# Fitting a minibinder to a histone deacetylase domain

A protein surface built from helices, strands and loops poses several chemical problems at once. Its nonpolar side chains need close-fitting cover, while any polar group stripped of water needs a new partner. Here a 64-residue minibinder faces that task on a histone deacetylase domain-containing protein from an Actinomycetes bacterium, possibly a single domain of it. All structures and changes in binding are computed predictions, and none comes from an experiment.

Target sequence: MAARSRRGGAEGTKVNVSLPPYTYDDAYRAAFERVVPPLVEAFKPDVLVTQLGCDTHATDPLAHFALTTKTYRYLARALHDLAHSTAGGKWVATGGGGYQIYAVVPRAWTIYFAELAGGSTPTVLPAEWVERAHAEGAQELPDSFDDHGVILPPGRREEVDERAAAAAQETVARVFPYFGLR

Starting binder: MRRFPPVYDVDDDDDPLLLLLPAASGDPVEMFIYEDDEYVYAFVLNKDGEYRLYRLRPRRGRRR

Predicted starting complex, target first:
Amino acid sequence: MAARSRRGGAEGTKVNVSLPPYTYDDAYRAAFERVVPPLVEAFKPDVLVTQLGCDTHATDPLAHFALTTKTYRYLARALHDLAHSTAGGKWVATGGGGYQIYAVVPRAWTIYFAELAGGSTPTVLPAEWVERAHAEGAQELPDSFDDHGVILPPGRREEVDERAAAAAQETVARVFPYFGLR
Amino acid sequence: MRRFPPVYDVDDDDDPLLLLLPAASGDPVEMFIYEDDEYVYAFVLNKDGEYRLYRLRPRRGRRR
Repeated sequence: MAARSRRGGAEGTKVNVSLPPYTYDDAYRAAFERVVPPLVEAFKPDVLVTQLGCDTHATDPLAHFALTTKTYRYLARALHDLAHSTAGGKWVATGGGGYQIYAVVPRAWTIYFAELAGGSTPTVLPAEWVERAHAEGAQELPDSFDDHGVILPPGRREEVDERAAAAAQETVARVFPYFGLR
Repeated sequence: MRRFPPVYDVDDDDDPLLLLLPAASGDPVEMFIYEDDEYVYAFVLNKDGEYRLYRLRPRRGRRR
């Protein structure tokens, strides 16, 4: 998932990166780093608005991606830094997406909130929270707060890496010249 | 509703996981996070249509 920035009265710029199926944490981060920070820094938004859905998680039943809390932590820090360097710290983070309302969504939102608060997240799910989640009907919960990441088979990994890099470079070639970037 | 919700100040020692996970009655569907010069605000809406506004003072070092 890439962060999306919009402005009223902007030049009407719309930027898309069509990432391949099975895009995993490393491939997503590489594509994001190539495209999003340079464009946001050149655009100089007054407010950064991002929709941070959790339906990209590897275990989400509708997901085409294989992202984990590793990506959510990276995005939390990267977007927070961009908001401060480009928009005076003004960042509106919204949710959306995600069927795993106990196993994924709370961890993702806690990661974003902890980043903004300057706090930390636990290593394991707190017992009090686990008891509440089970009382509310949760059936399966992760064994730790952070995911272990997804490891793709070597052939699949190289294919995803190549296609994700190509998608990012296609966007760079099409869009960056309008911002005086390369 | 267009009413301003009550503001819940978050203690510096509070565990954000415990505050966020059950705060919307178990099923948050939306959160809006906003930061100004002094505070971070989290507006959390749950599936039952209940919402809350949390406010805390960030404890991170300078960011430039």

Each variant is built on, and compared with, the best design so far, called the incumbent.

## L to F at position 17, V to A at position 40

The first variant changes L to F at position 17, in the binder's helix, and V to A at position 40, in its second strand. The starting design cannot be placed reliably on the target, so neither old residue has known contacts.

The pair is predicted to be beneficial, and the variant becomes the incumbent. F17 settles among target P106, R107, T110, P122, L125, P126, W129 and F145, while A40 rests against target L116. This largely nonpolar pocket plausibly suits an aromatic ring, although the two edits share the credit.

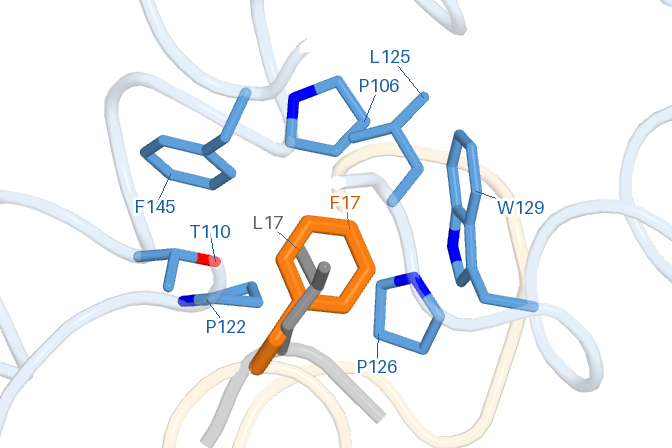
L to F at position 17 amid target P106, T110, P122, L125, P126, W129 and F145, with the old side chain gray, the new one orange and the target's residues blue. The close-ups each come from a single predicted structure, whose polar contacts are dashed; the discussion ignores those that don't recur across predictions.

## R to Y at position 63

Near the binder's C-terminus, R63 has no lasting partner on the target. The edit is R to Y at position 63.

It is predicted to be neutral and is not kept. Y63 lies against target H80, D81 and H84 and hydrogen-bonds to D81. Losses elsewhere, including binder Y54 on target F113 and binder L56 on target L116, may offset the gain.

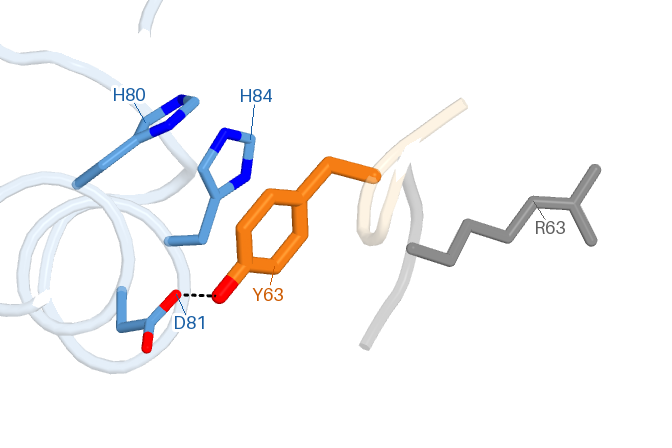
R to Y at position 63, beside target H80, D81 and H84.

## D to L at position 15, R to L at position 64

Two loop residues change: D to L at position 15 and R to L at position 64. D15 grazes target P122 and P126, and R64 forms a salt bridge with target D81.

These edits are predicted to be tolerated, without benefit, and the incumbent stays. Neither leucine holds a contact. The binder shifts, bringing its I33 onto target Y112 and F113 but drawing its L20 off F113, an apparently even trade.

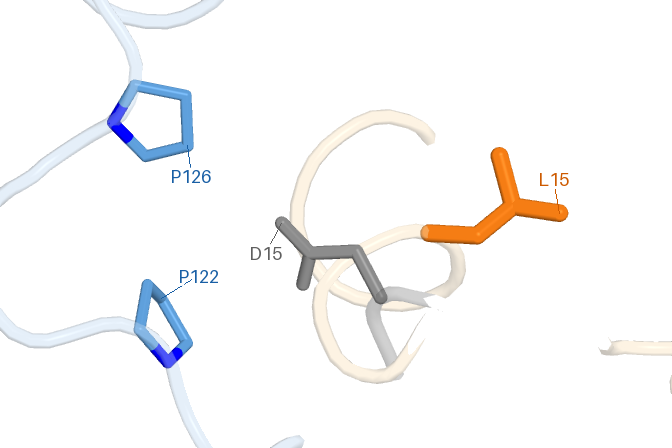
D to L at position 15, near target P122 and P126.

## R to F at position 64

This variant changes only R to F at position 64, the arginine paired with target D81.

Predicted binding is essentially unchanged, so the edit is dropped. F64 finds no regular partner. The salt bridge seems dispensable, perhaps because water competes well for charges at a flexible chain end.

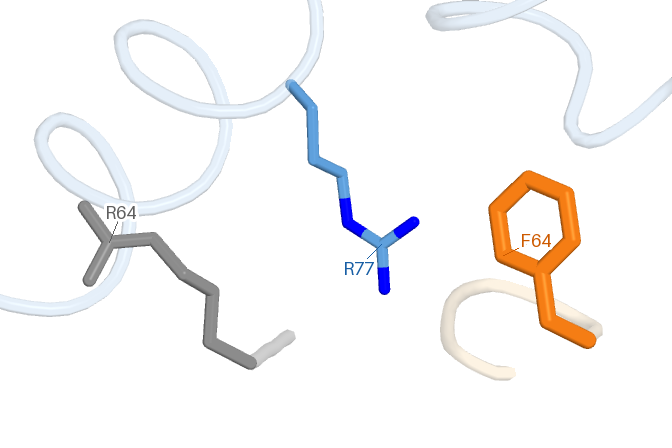
R to F at position 64 near target R77, with the old binder laid onto the new pose.

## L to R at position 20, Y to W at position 41

The edits are L to R at position 20, in the helix, and Y to W at position 41, in the second strand. L20 presses on target W109 and F113, whereas Y41 only brushes target L116.

The variant is expected to be a weaker binder and is discarded. It has no dependable placement. Putting a charge in place of a nonpolar contact is a plausible cause, but the larger ring at 41 may also matter.

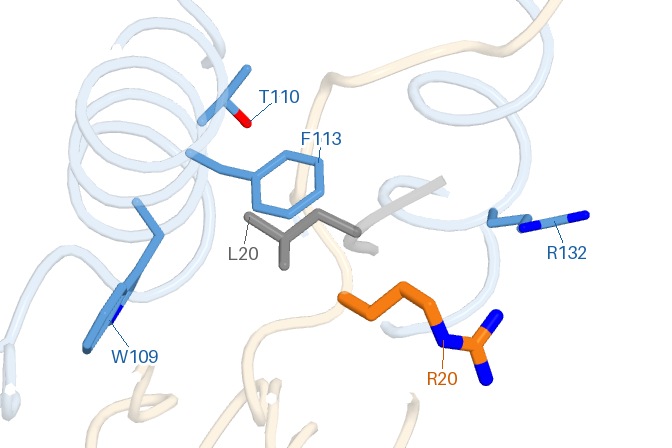
L to R at position 20 with target W109, T110, F113 and R132, the variant overlaid on the earlier pose.

## P to D at position 28, F to Y at position 32, E to F at position 35

This variant combines P to D at position 28, in a loop, with F to Y at position 32 and E to F at position 35, in the first strand. P28 touches target W109, F32 touches target V92, and E35 hydrogen-bonds to target H80 and H84.

The combination is predicted to be deleterious and is rejected, its position on the target now uncertain. Phenylalanine cannot replace the glutamate's hydrogen bonds, and aspartate is a poor substitute for proline against a tryptophan. No single edit can be blamed.

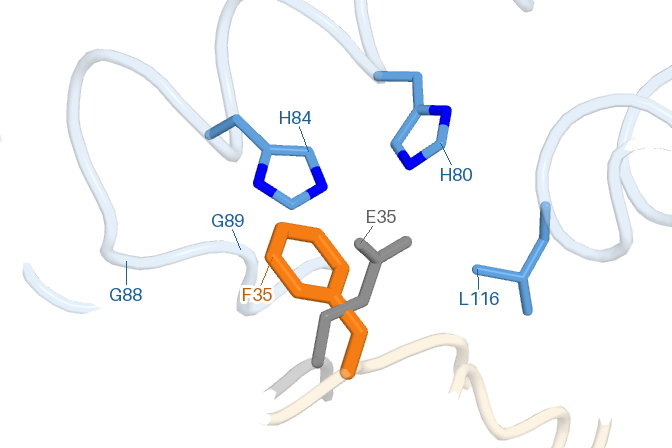
E to F at position 35 with target H80, H84, G88, G89 and L116, the variant overlaid on the earlier pose.

## E to D at position 30, F to R at position 32

Both edits fall in the first strand: E to D at position 30 and F to R at position 32. The old residues rest on target T94 and V92, respectively.

Together they are predicted to be damaging, and the incumbent stands. No reliable complex emerges. Aspartate is shorter than glutamate and less suited to strands, and arginine offers V92 a charged neighbor, so either could contribute.

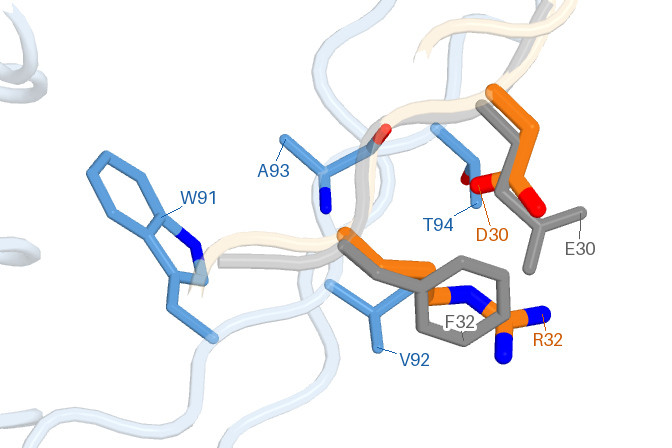
E to D at position 30 and F to R at position 32 with target W91, V92, A93 and T94, the variant overlaid on the earlier pose.

## L to Y at position 20, V to F at position 29, F to M at position 32

Next come L to Y at position 20, V to F at position 29 and F to M at position 32. In the helix, L20 contacts target W109 and F113. In the first strand, V29 skims target G95 and F32 meets target V92.

A weaker binder is expected, and the edits are abandoned. The model cannot dock this variant with confidence. Since no charge is added, shape may be the problem. Every variant that replaces F32 loses ground, though always alongside other edits.

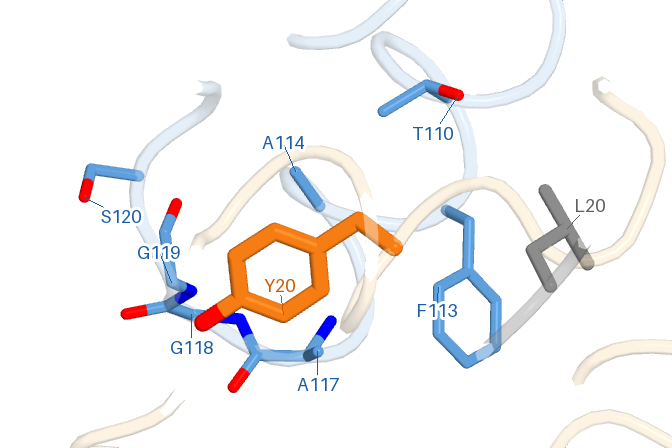
L to Y at position 20 with target T110, F113, A114 and A117 through S120, the variant overlaid on the earlier pose.

## L to A at position 21, A to F at position 24, R to Y at position 63

The helix receives L to A at position 21 and A to F at position 24, and R to Y at position 63 returns. L21 contacts target P106 and W129, A24 contacts target W129, R132 and A133, and R63 has no steady partner.

This set is predicted to be advantageous, and all three edits are carried forward. A21 and F24 only graze W129, while Y63 again meets target H80, D81 and H84. Because Y63 alone is predicted to be neutral, the helix edits probably contribute, but their sparse contacts do not explain how.

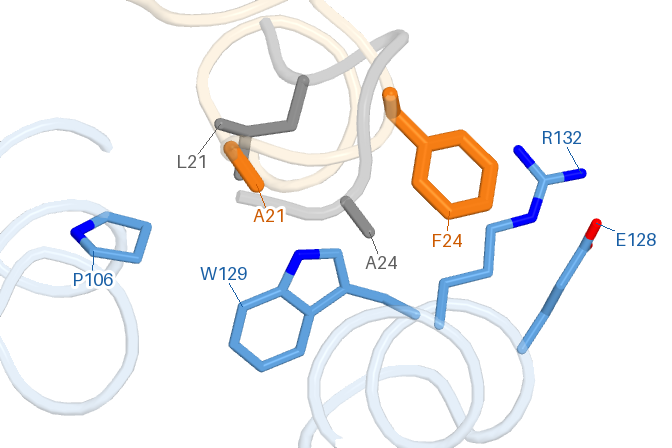
L to A at position 21 and A to F at position 24 with target P106, E128, W129 and R132, the old binder laid onto the new pose.

## I to L at position 33, Y to W at position 34

The first strand takes I to L at position 33 and Y to W at position 34. I33 forms a backbone hydrogen bond with target A93 and contacts A93, Y112 and L116. Y34 lies on target V92.

The variant is expected to be a stronger binder and takes over as incumbent. L33 keeps the backbone bond and trades L116 for target F113, while W34 stays on V92. Leucine's different branching may fit better, or the broader ring may cover more surface.

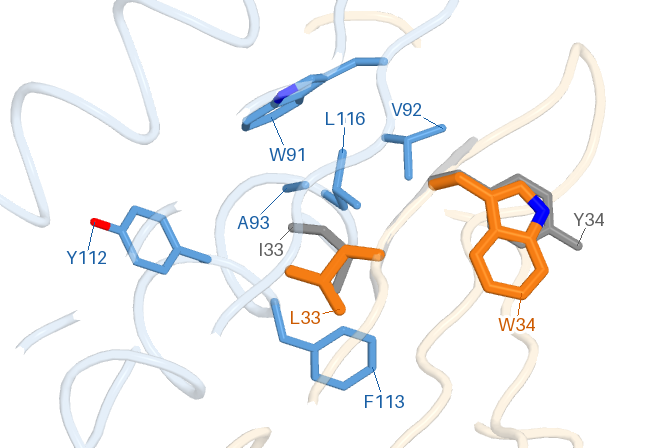
I to L at position 33 and Y to W at position 34, with target W91, V92, A93, Y112, F113 and L116.

## D to T at position 15, L to K at position 33

Here the edits are D to T at position 15 and L to K at position 33. D15 lightly touches target P122 from its loop. L33 pairs with the backbone of target A93 and sits against A93, Y112 and F113.

The pair is predicted to be severely damaging and is discarded, with no trustworthy arrangement remaining. Lysine is the likelier culprit, since it would bury a charge in a nonpolar site and an earlier replacement of D15 is tolerated. Neither edit is tested alone, however.

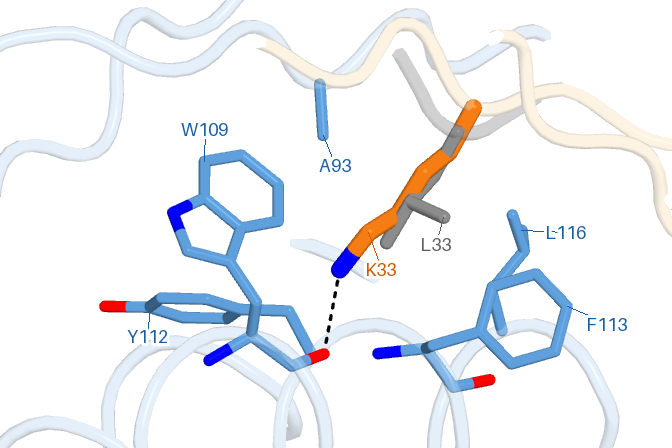
L to K at position 33, with target A93, W109, Y112, F113 and L116.

## V to I at position 10

In the binder's N-terminal loop, V10 makes no consistent contact. The edit is V to I at position 10.

Its effect is predicted to be neutral, so valine remains. I10 reaches target F113, and binder S25 and G26 gain hydrogen bonds to target W129 and I101, respectively. Added contacts evidently need not improve the prediction.

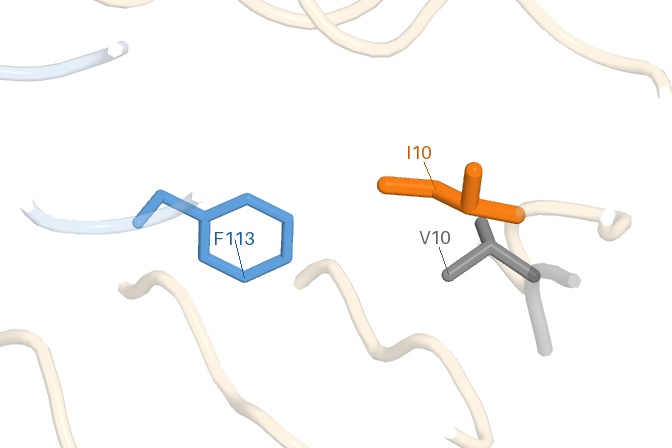
V to I at position 10, beside target F113.

## M to V at position 31, L to Q at position 56

This variant makes M to V at position 31, in the first strand, and L to Q at position 56, in the third. M31 bonds to the backbone of target G95 and touches target W109. L56 lies on target F113 and A117.

The edits are predicted to be beneficial, and both are kept. V31 retains methionine's partners and adds a backbone hydrogen bond to target T94. Q56 keeps leucine's contacts, and binder R59 gains a backbone bond with target A117. Valine's preference for strands may steady the pairing, although its share cannot be separated from glutamine's.

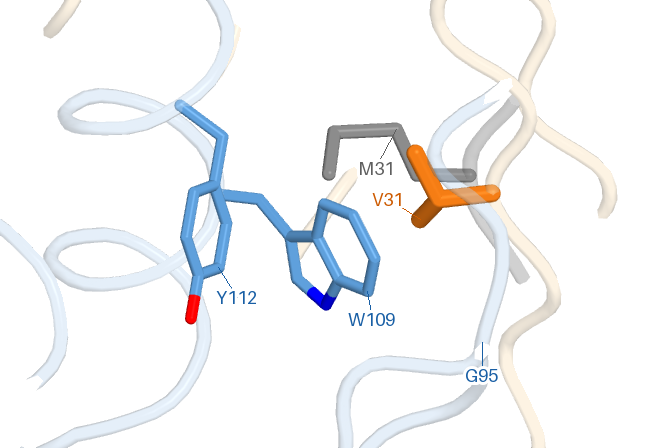
M to V at position 31, with target G95, W109 and Y112.

## S to Q at position 25

At the end of the helix, S25 hydrogen-bonds to the backbone of target I101 and touches target Y102. The sole edit is S to Q at position 25.

The result is expected to be a stronger binder and becomes the incumbent. Q25 stays on Y102, reaches target P106 and hydrogen-bonds to target W129 instead of I101. Its longer side chain probably helps by offering both nonpolar surface and a polar tip.

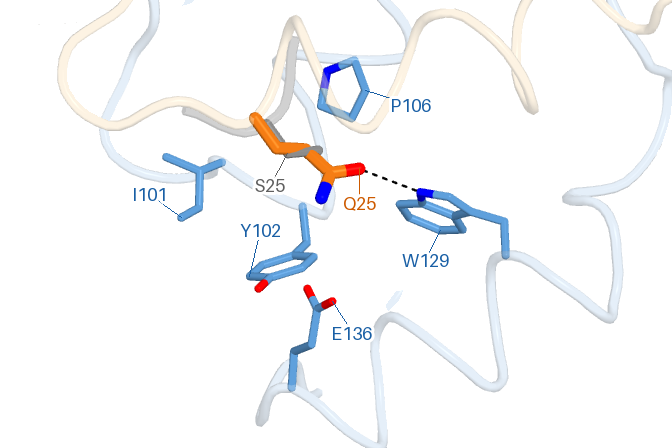
S to Q at position 25, with target I101, Y102, P106, W129 and E136.

## A to L at position 42, P to K at position 58

The edits are A to L at position 42, in the second strand, and P to K at position 58, in a loop. A42 touches target F113, and P58 rests on target A117.

This pair is predicted to be advantageous and is adopted. L42 remains on F113, while K58 merely skims target L116 and A117. Binder V10, D15 and L20 gain contacts with target F113, P122 and T110, respectively, and binder L18 and Q25 leave target W129 and P106. Leucine may cover F113 more fully, or removing proline may let the loop adjust.

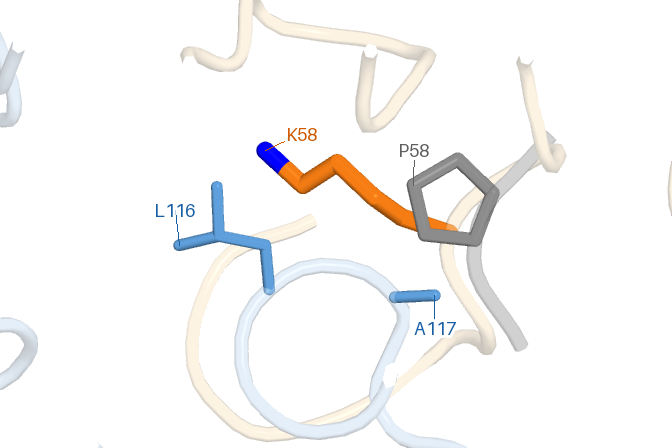
P to K at position 58, near target L116 and A117.

## L to A at position 20, E to W at position 30

This variant pairs L to A at position 20, in the helix, with E to W at position 30, in the first strand. L20 bears on target T110 and F113, and E30 just reaches target T94 and G95.

A much weaker binder is expected, so the incumbent is retained. A20 loses hold of the target, and W30 makes the same faint contacts as glutamate. Lost packing at 20 is a likely cause, consistent with the setbacks of the arginine and tyrosine variants there. Position 20 never changes alone, however, and both variants that replace E30 also fare worse.

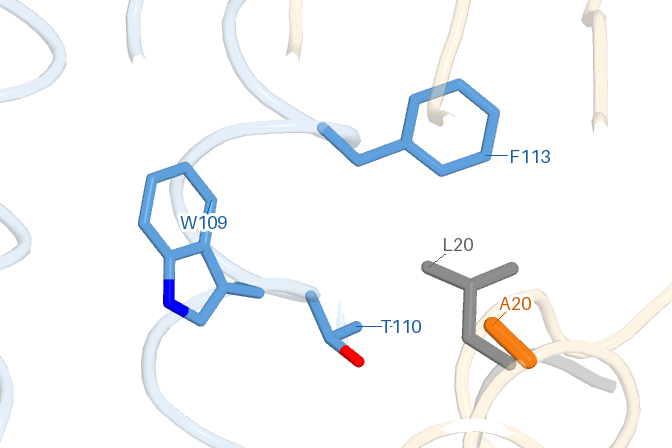
L to A at position 20, with target W109, T110 and F113.

## The final design and the target's preferences

The best design overall is the incumbent formed by adding L42 and K58. It is expected to be a far stronger binder than the start, and its interface is modelled with confidence.

Final binder: MRRFPPVYDVDDDDDPFLLLAPAFQGDPVEVFLWEDDEYAYLFVLNKDGEYRLYRQRKRRGRYR

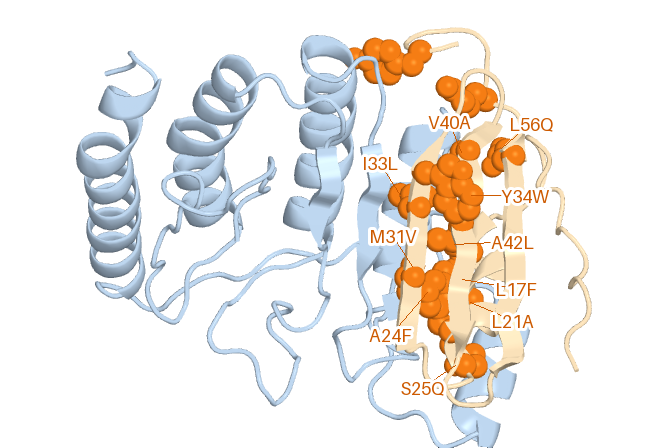
The whole final complex, with the target pale blue, the binder pale orange and side chains that differ from the start as orange spheres.

The predictions favor a nonpolar core. On the binder's helix, that means an aromatic ring at 17 for the pocket around target P106, L125, W129 and F145, and leucine at 20 against target T110 and F113. Small A21 accompanies bulky F24, which ends up on target V105, P106 and W109. From the strands, L33, A40 and L42 converge on target F113. Most of these preferences are inferred from grouped edits.

The favored polar contacts are backbone hydrogen bonds from binder V31 and L33 to the target strand spanning A93 to G95, and from binder R59 to target A117. Binder E35 bonds to target H80 and H84. Glutamine at 25 is the only edit predicted to help on its own, and in the final model it touches target Y102 and bonds to the backbone of target I101.

The predictions argue against charge at binder positions 20 and 33, against shrinking or enlarging L20, and for caution in replacing E30, F32 or E35. They show little reward for adding hydrophobic bulk at loop positions 10, 15 and 64.